Target: DUF3783 domain-containing protein from Lachnospiraceae (possibly a single domain of it): MGQTVLCFRLSKEKEQAVEIVCRKLGIRQRKVTGGEYNQKLGYLAGIAGFNKEPGASVKGALSGEMLVFSGIDSDGVDAFLAAYKQTGAAPIGLKAVLTPHNVFWSVEQLYQELMKEHVMFQKGF

Starting nanobody (VHH), numbered sequentially along the chain: QVQLVESGGGLVQPGRSLRLSCAASGYDFWLYNMAWYRQAPGKQRELVASISRFRDTGYADSVKGRFTISRDNGKNTVYLQMNSLKPEDTAVYYCNVRGSNYWGQGTQVTVSS

Co-folded model of the target and the binder:
Amino acid sequence: MGQTVLCFRLSKEKEQAVEIVCRKLGIRQRKVTGGEYNQKLGYLAGIAGFNKEPGASVKGALSGEMLVFSGIDSDGVDAFLAAYKQTGAAPIGLKAVLTPHNVFWSVEQLYQELMKEHVMFQKGF
Amino acid sequence: QVQLVESGGGLVQPGRSLRLSCAASGYDFWLYNMAWYRQAPGKQRELVASISRFRDTGYADSVKGRFTISRDNGKNTVYLQMNSLKPEDTAVYYCNVRGSNYWGQGTQVTVSS
Repeated sequence: MGQTVLCFRLSKEKEQAVEIVCRKLGIRQRKVTGGEYNQKLGYLAGIAGFNKEPGASVKGALSGEMLVFSGIDSDGVDAFLAAYKQTGAAPIGLKAVLTPHNVFWSVEQLYQELMKEHVMFQKGF
Repeated sequence: QVQLVESGGGLVQPGRSLRLSCAASGYDFWLYNMAWYRQAPGKQRELVASISRFRDTGYADSVKGRFTISRDNGKNTVYLQMNSLKPEDTAVYYCNVRGSNYWGQGTQVTVSS
């Protein structure tokens, strides 16, 4: 199972920072385009058993950026984030790890769940 | 079966420190956000500190600069370092899987002269 970082709507600065970190750590970077947002995350991550969904032309769009870690464990995520911070690029606020559950979700489904989580995380203080 | 077990509470004088631990089991700990809550007698349970699965942290204003939340994903444990304790910090402290109904049984912290 290969290590992959999926990038969604990153600014040039952040995308370049991810590229530097991925090259340093031997992680494959995938820059996901808006035409692919109807696809399952497992398909985009290249996981066996996931097929491309028909009707690849999708008009929906994400309203913001996100970053998804595939095939990367806790230590690998920590190493990635530490190296990313050292680049000096601004933090990427919405991040996820691909799991046996969310691997079946579309890009848009994951994004909406991360937005809900982000709003709830800020509440209560 | 999710289990959260808090420890490290006790009776201490004002100005002293305590370190709380929450040992987690029965789930993939490193994939979840965690929080510490507290409840003083006669008061509602309140959020004290939170830590995301990516180690981003948040704190209640009343504890900022005094309390530090951390996690050790290798030991499935979340910590709360409580410095410069005040009598108003007296409460039962609970560990929680953030956004869930999974709670520990709590550990008592009493700050008194």

All structures and effects on binding described here are computational estimates, not measurements.

## Candidate 1: N33->D

Binder N33, in CDR1, formed a hydrogen bond with E117 on a helix of the target. Carrying N33->D, the binder was predicted to be about as strong as the starting design, which remained the working design. D33 lost the hydrogen bond and only grazed target F121. Aspartate keeps the shape of asparagine but cannot donate a hydrogen bond to glutamate, so this bond alone seemed to contribute little.

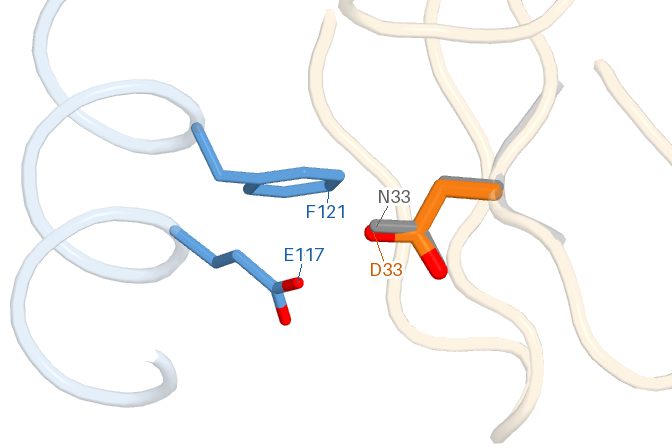
Binder mutation N33->D beside target E117 and F121, with the old side chain in gray, the new one in orange and target residues in blue. These views use one predicted model apiece and draw its polar contacts as dashes; only those that persist from model to model count as bonds in the text.

## Candidate 2: R55->Q

Binder R55, in CDR2, formed a salt bridge with the helical target residue D78. The predicted effect of R55->Q was a large drop in target engagement, and the mutation was discarded. Q55 made no stable contact, and the hydrogen bond from binder framework residue N73 to target S74 also disappeared. Glutamine is shorter than arginine and uncharged, which suggested that D78 needed a positive partner within reach.

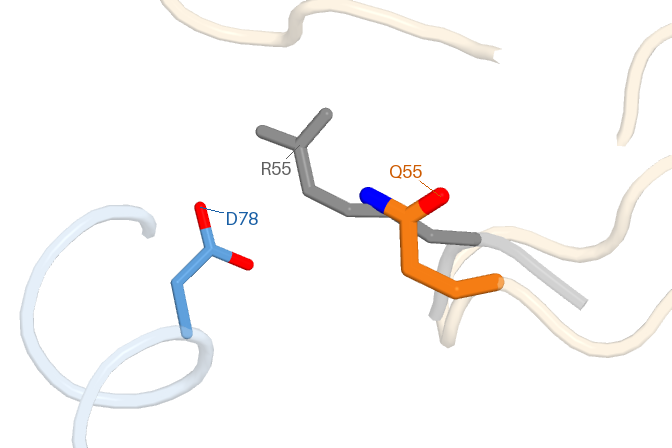
Binder mutation R55->Q near target D78.

## Candidate 3: D28->T and G58->I

Binder D28, in CDR1, had no lasting target contact, and G58, in CDR2, only brushed target F125. With D28->T and G58->I, the binder was predicted to bind more tightly, and this candidate became the working design.

T28 remained clear of the target, while I58 settled against target F121. Binder W30 gained contact with target V77, and binder D56 lost its salt bridge to target K95. Placing a hydrocarbon side chain against an aromatic ring, where glycine had offered none, was a plausible source of the gain, although the two mutations were not tested separately.

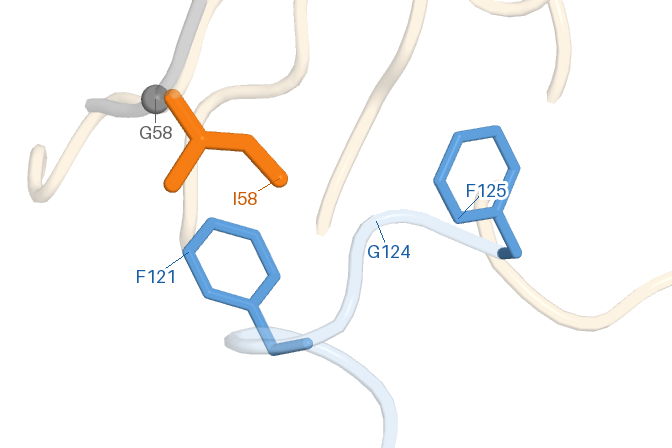
Binder mutation G58->I with target F121, G124 and F125.

## Candidate 4: S50->N

Binder S50, in CDR2, lay against target F121. The S50->N variant was judged an improved binder in the model and became the working design. N50 hydrogen-bonded to the backbone of F121 and contacted both F121 and F125. Binder R98 gained a hydrogen bond to the backbone of target K123, while W30 lost contact with target V77. The longer amide side chain probably helped by reaching the target backbone while filling space beside the aromatic rings.

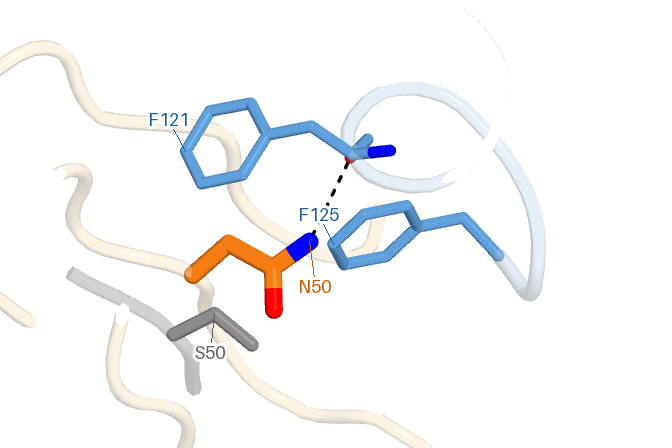
Binder mutation S50->N with target F121 and F125.

## Candidate 5: N33->D and F54->Y

Binder N33 bonded to target E117 and touched F121. Binder F54, in CDR2, occupied a largely hydrophobic pocket between target helix residues V77 and L81 and strand residues F69, K95, A96 and V97. Carrying N33->D and F54->Y, the binder was expected to be far weaker than the working design, and both mutations were dropped.

D33 kept only the F121 contact. Y54 still touched V77, L81 and K95 and hydrogen-bonded to the backbone of K95 and V97, but it lost F69 and A96. Binder R53 also lost a hydrogen bond to the K95 backbone. Because N33->D had been tolerated in the starting design, the likelier cause was a tyrosine hydroxyl that kept the ring from seating fully, though F54->Y was not tested alone.

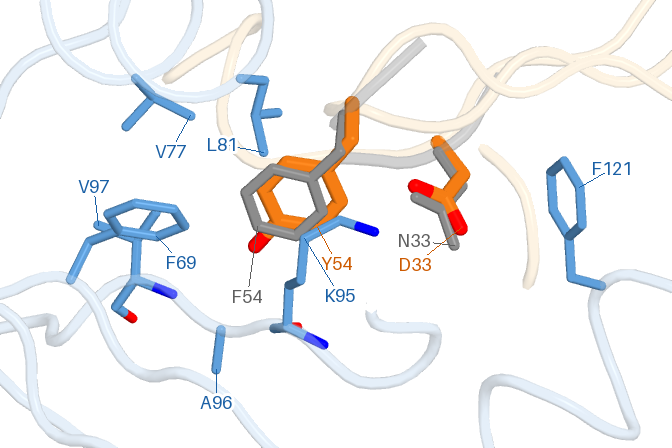
Binder mutations F54->Y and N33->D with target F69, V77, L81, K95, A96, V97 and F121.

## Candidate 6: R98->I

Binder R98, in CDR3, hydrogen-bonded to the backbone of target M120 and K123. Modelled target engagement improved with R98->I, and the mutation was carried forward into the working design. I98 gave up those bonds and rested against M120 and F121. Binder R53 lost its bond to the target K95 backbone, and binder A60 lost contact with target F125. A compact nonpolar side chain probably suited the methionine and phenylalanine surface better than a flexible, charged one.

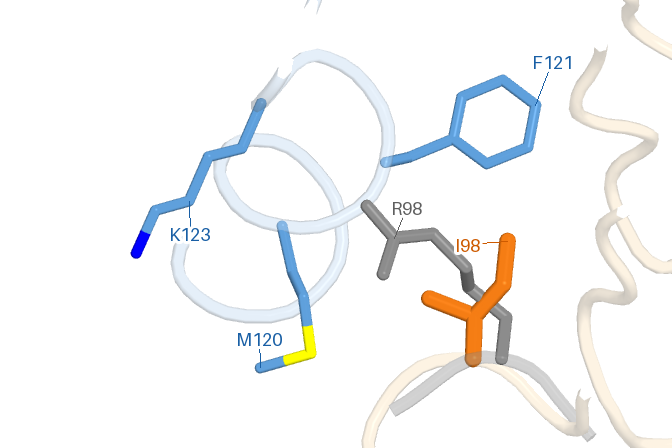
Binder mutation R98->I with target M120, F121 and K123.

## Candidate 7: N50->I and I58->L

Binder N50 bonded to the target F121 backbone and touched F121 and F125, while binder I58 contacted F121, Q122 and F125. With N50->I and I58->L, the binder was predicted to bind less tightly, and neither mutation was kept.

Both new residues still touched F121 and F125, but the backbone hydrogen bond and the Q122 contact were gone. Binder S52 lost contact with F121, and A60 regained F125. Either mutation could have been responsible, but hydrophobic character alone did not seem sufficient for this patch.

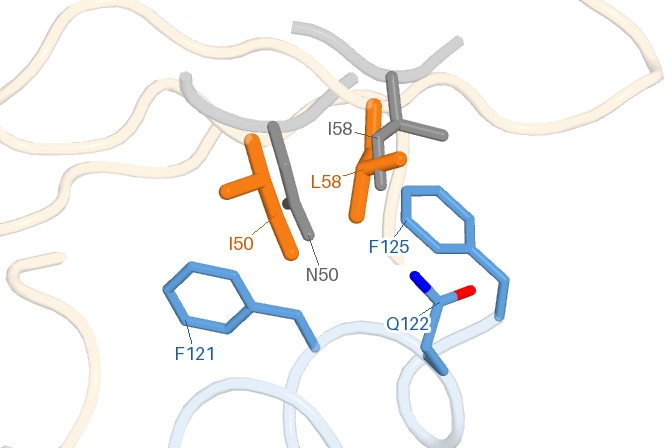
Binder mutations I58->L and N50->I with target F121, Q122 and F125.

## Candidate 8: F54->T and R55->Y

Binder F54 filled the target's helix and strand pocket, and the adjacent R55 paired with target D78. The computed verdict on F54->T with R55->Y was a severely impaired binder, so the working design was unchanged.

T54 reached only L81 and K95. Y55 lay against D78 and hydrogen-bonded to it, but offered no positive charge. The bonds from binder N33 to target E117 and from binder N73 to target S74 were also lost. An underfilled pocket and a missing salt bridge probably both contributed, in unknown proportions.

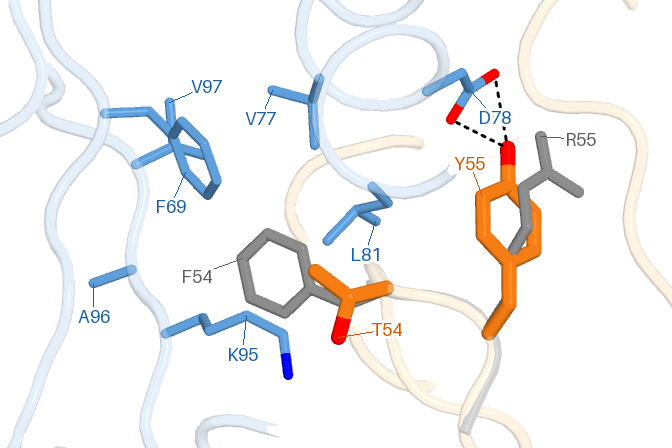
Binder mutations F54->T and R55->Y with target F69, V77, D78, L81, K95, A96 and V97.

## Candidate 9: N50->S and R53->M

Binder N50 held the target F121 backbone, and R53, in CDR2, formed a salt bridge with target E117. Carrying N50->S and R53->M, the binder was predicted to be weaker, and the pair was set aside.

S50 touched F121 but lost the backbone bond and F125. M53 lay against target V97 with no link to E117, and binder N33 lost its E117 bond too. Reversing the earlier gain at position 50 may have explained part of the decline, so the cost of removing the charge could not be separated out.

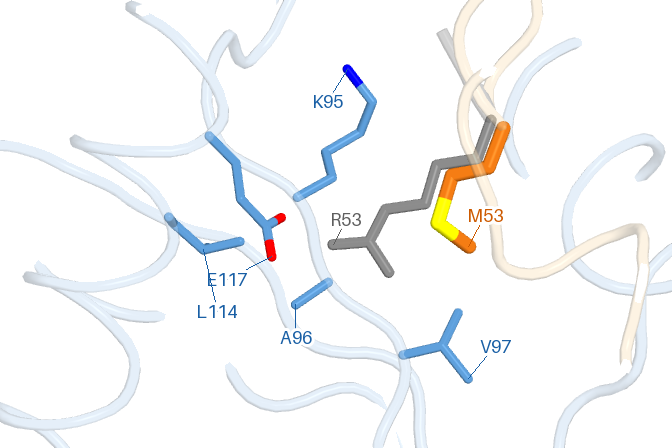
Binder mutation R53->M with target K95, A96, V97, L114 and E117.

## Candidate 10: I58->F

Binder I58 lay against target F121, Q122 and F125. Predicted target engagement fell with I58->F, and isoleucine was retained. F58 contacted only F121, and binder L47 and N50 both lost contact with F125, although binder Y37 gained a hydrogen bond to the backbone of target G124. The larger, rigid ring probably displaced the end of the target chain from its position against the nanobody.

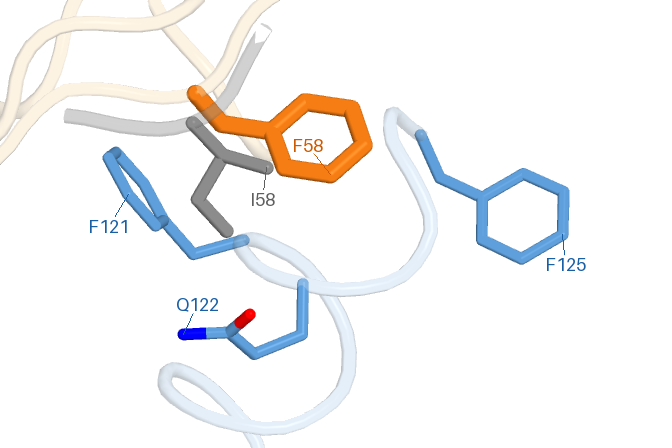
Binder mutation I58->F with target F121, Q122 and F125.

## Candidate 11: R53->A

Binder R53 supplied the salt bridge to target E117. With R53->A, the binder appeared in the model to bind far less tightly, and the mutation was rejected. A53 had no persistent target contact, and the bond from binder N33 to E117 disappeared, as it had in the methionine variant. This single mutation indicated that R53 was a major anchor, probably through both its charge pairing and the space its long side chain filled.

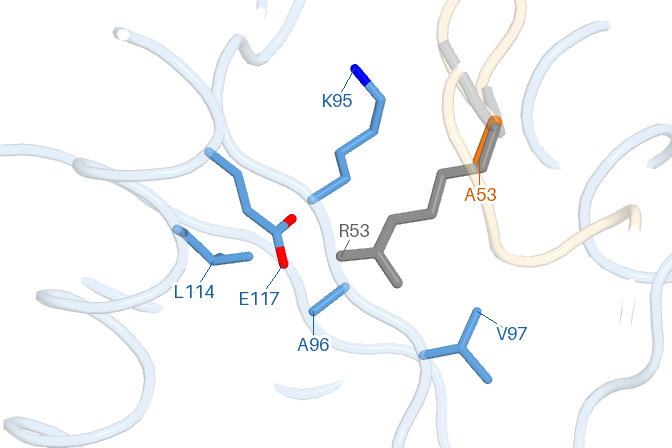
Binder mutation R53->A with target K95, A96, V97, L114 and E117.

## Candidate 12: N33->V

Binder N33 hydrogen-bonded to target E117 and sat against F121. The N33->V variant was computed to be a much poorer binder and was not adopted. V33 touched both residues without a hydrogen bond. Binder I98 lost contact with F121, while binder D56 gained it.

Aspartate had lost the same bond at no evident cost in the starting design, so the bond was an unlikely explanation by itself. A branched, nonpolar side chain may instead have fitted poorly beside charged E117 and disturbed the packing around F121.

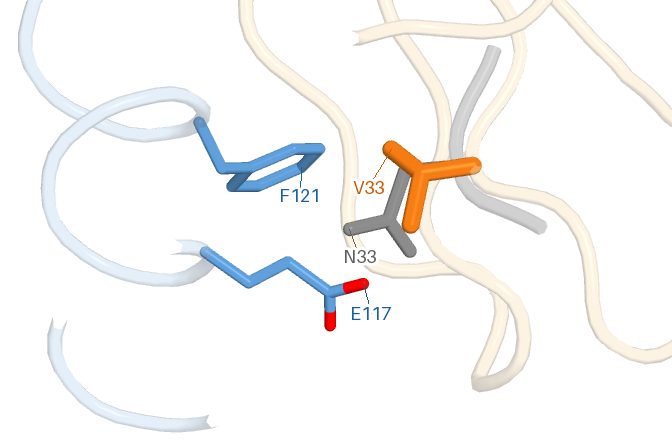
Binder mutation N33->V with target E117 and F121.

## Candidate 13: I51->L and R55->K

Binder I51, in CDR2, made only marginal contact with target F121, and R55 formed the salt bridge to target D78. Carrying I51->L and R55->K, the binder was predicted to be no different in strength, and the working design stayed as it was. L51 remained peripheral, and K55 preserved the salt bridge. Both mutations conserved the original chemistry, which probably explained why they were tolerated.

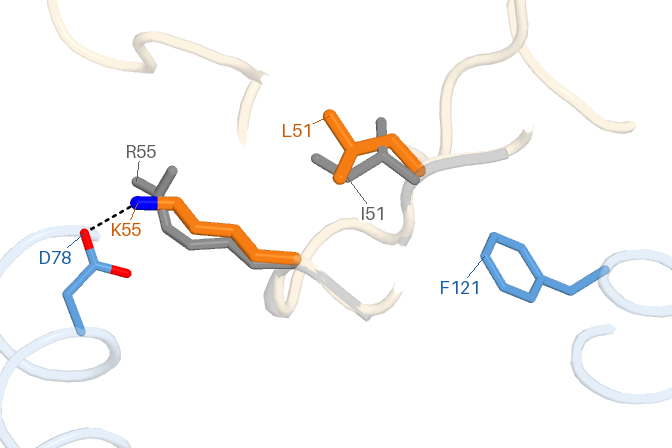
Binder mutations R55->K and I51->L with target D78 and F121.

## Candidate 14: N50->S and R53->S

Binder N50 engaged target F121 and F125, and R53 paired with target E117. Together, N50->S and R53->S sharply reduced predicted target engagement, and both were discarded.

The model could not place this variant reliably on the target, so no new contacts could be assigned. The result was consistent with the cost of a short side chain at position 53, seen with alanine. The milder decline with methionine, also paired with S50, hinted that a long side chain compensated partly for the missing charge.

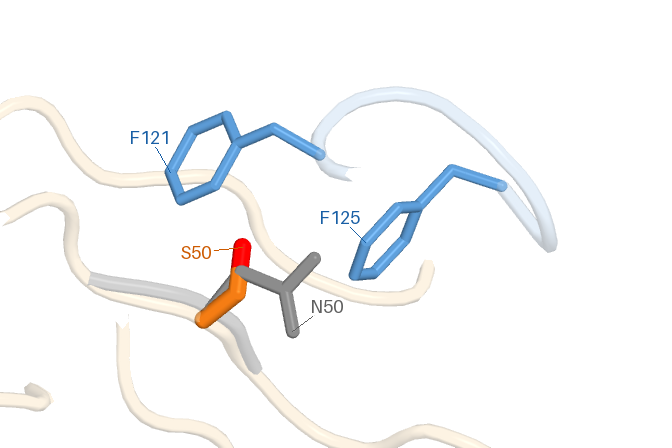
Binder mutation N50->S with target F121 and F125, shown with the variant superimposed on the working design's pose.

## Candidate 15: R55->K

Binder R55, the partner of target D78, was this time mutated alone. With R55->K, the binder was expected to bind about as tightly as before, and arginine stayed in the working design. K55 again formed the salt bridge. Set against the glutamine result, this suggested that the position needed a long, positively charged side chain, and that either lysine or arginine would serve.

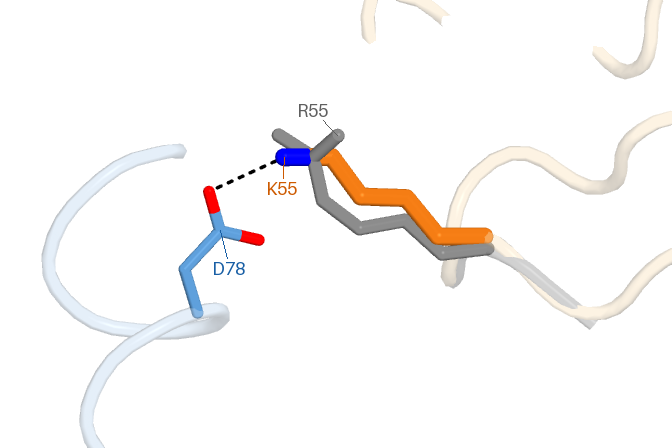
Binder mutation R55->K near target D78.

## Candidate 16: N50->S and R55->G

Binder N50 bonded to the target F121 backbone, and R55 to target D78. The variant with N50->S and R55->G was rated an impaired binder by the prediction and was not carried forward.

S50 kept only its side-chain contact with F121, and G55 had no regular contact with the target. Both losses probably mattered. The contacts did not explain why the decline was milder than with R55->Q alone, which had been tested in the starting design.

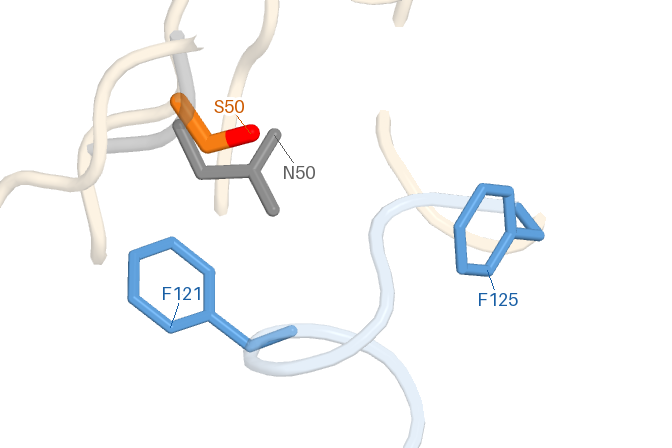
Binder mutation N50->S with target F121 and F125.

## Candidate 17: S52->E

Binder S52, in CDR2, rested against target F121. Carrying S52->E, the binder was predicted to be weaker, so serine was retained. E52 still touched F121, but binder N33 lost its bond to target E117. The salt bridge from binder D56 to target K95, which had reappeared in the working design, also broke. A longer, negatively charged side chain may have disturbed these nearby polar pairings.

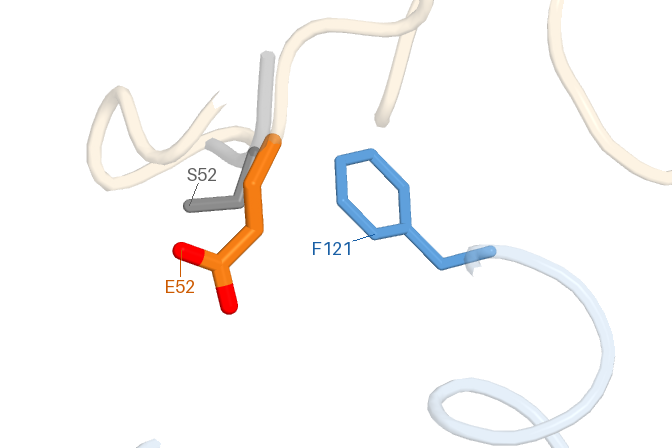
Binder mutation S52->E beside target F121.

## Candidate 18: G99->W

Binder G99, in CDR3, only skimmed target M120. The modelled effect of G99->W was reduced target engagement, and glycine was kept. W99 spread across target K116, E117 and M120, and binder A60 gained contact with target F125, so the contact pattern did not account for the decline. The bulky ring may have shielded charged residues from water, or the loop may have depended on the flexibility of glycine.

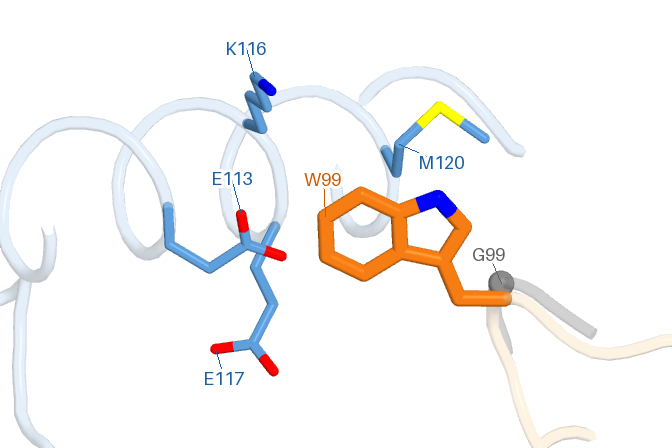
Binder mutation G99->W with target E113, K116, E117 and M120.

## Candidate 19: N33->W

Binder N33 bonded to target E117 and lay beside F121. With N33->W, the binder was predicted to bind much less tightly, and the mutation was not kept. W33 pressed against both residues but made no hydrogen bond. Taken with the valine and aspartate results, this suggested that the site accepted a small polar side chain shaped like asparagine and tolerated hydrophobic replacements poorly.

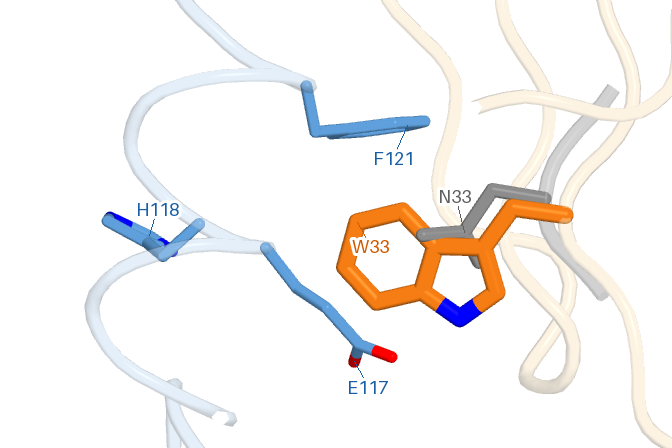
Binder mutation N33->W with target E117, H118 and F121.

## Final design and target preferences

The best design was candidate 6, which carried D28->T, S50->N, G58->I and R98->I. It was predicted to bind far better than the starting nanobody, and its interface was modelled with confidence.

Final sequence: QVQLVESGGGLVQPGRSLRLSCAASGYTFWLYNMAWYRQAPGKQRELVANISRFRDTIYADSVKGRFTISRDNGKNTVYLQMNSLKPEDTAVYYCNVIGSNYWGQGTQVTVSS

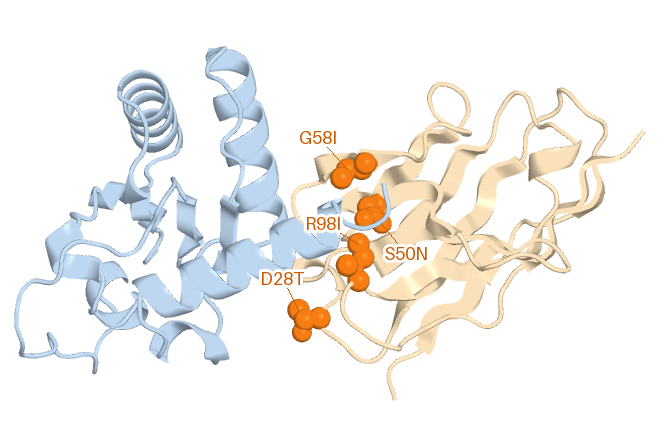
The final complex, with the target in pale blue, the binder in pale orange and side chains that differ from the start as orange spheres.

The predictions favored a CDR2 anchor of phenylalanine flanked by positive charges. Binder F54 filled the pocket formed by target F69, V77, L81, K95, A96 and V97, and variants with tyrosine or threonine there fared much worse, though each carried a second mutation. Target E117 called for arginine at binder position 53, and target D78 for arginine or lysine at position 55. Supporting contacts, never directly mutated, came from binder W30 and L31 near target V97, L47 against G124 and F125, D56 with K95, and N73 with S74.

Around target M120, F121 and F125, the predictions favored closely fitted side chains: asparagine at binder position 50 to reach the F121 backbone, isoleucine at 58 and 98, and a small polar residue at 33. They argued against removing either flanking charge, placing valine or tryptophan at 33 or glutamate at 52, and adding aromatic bulk at 58 or 99.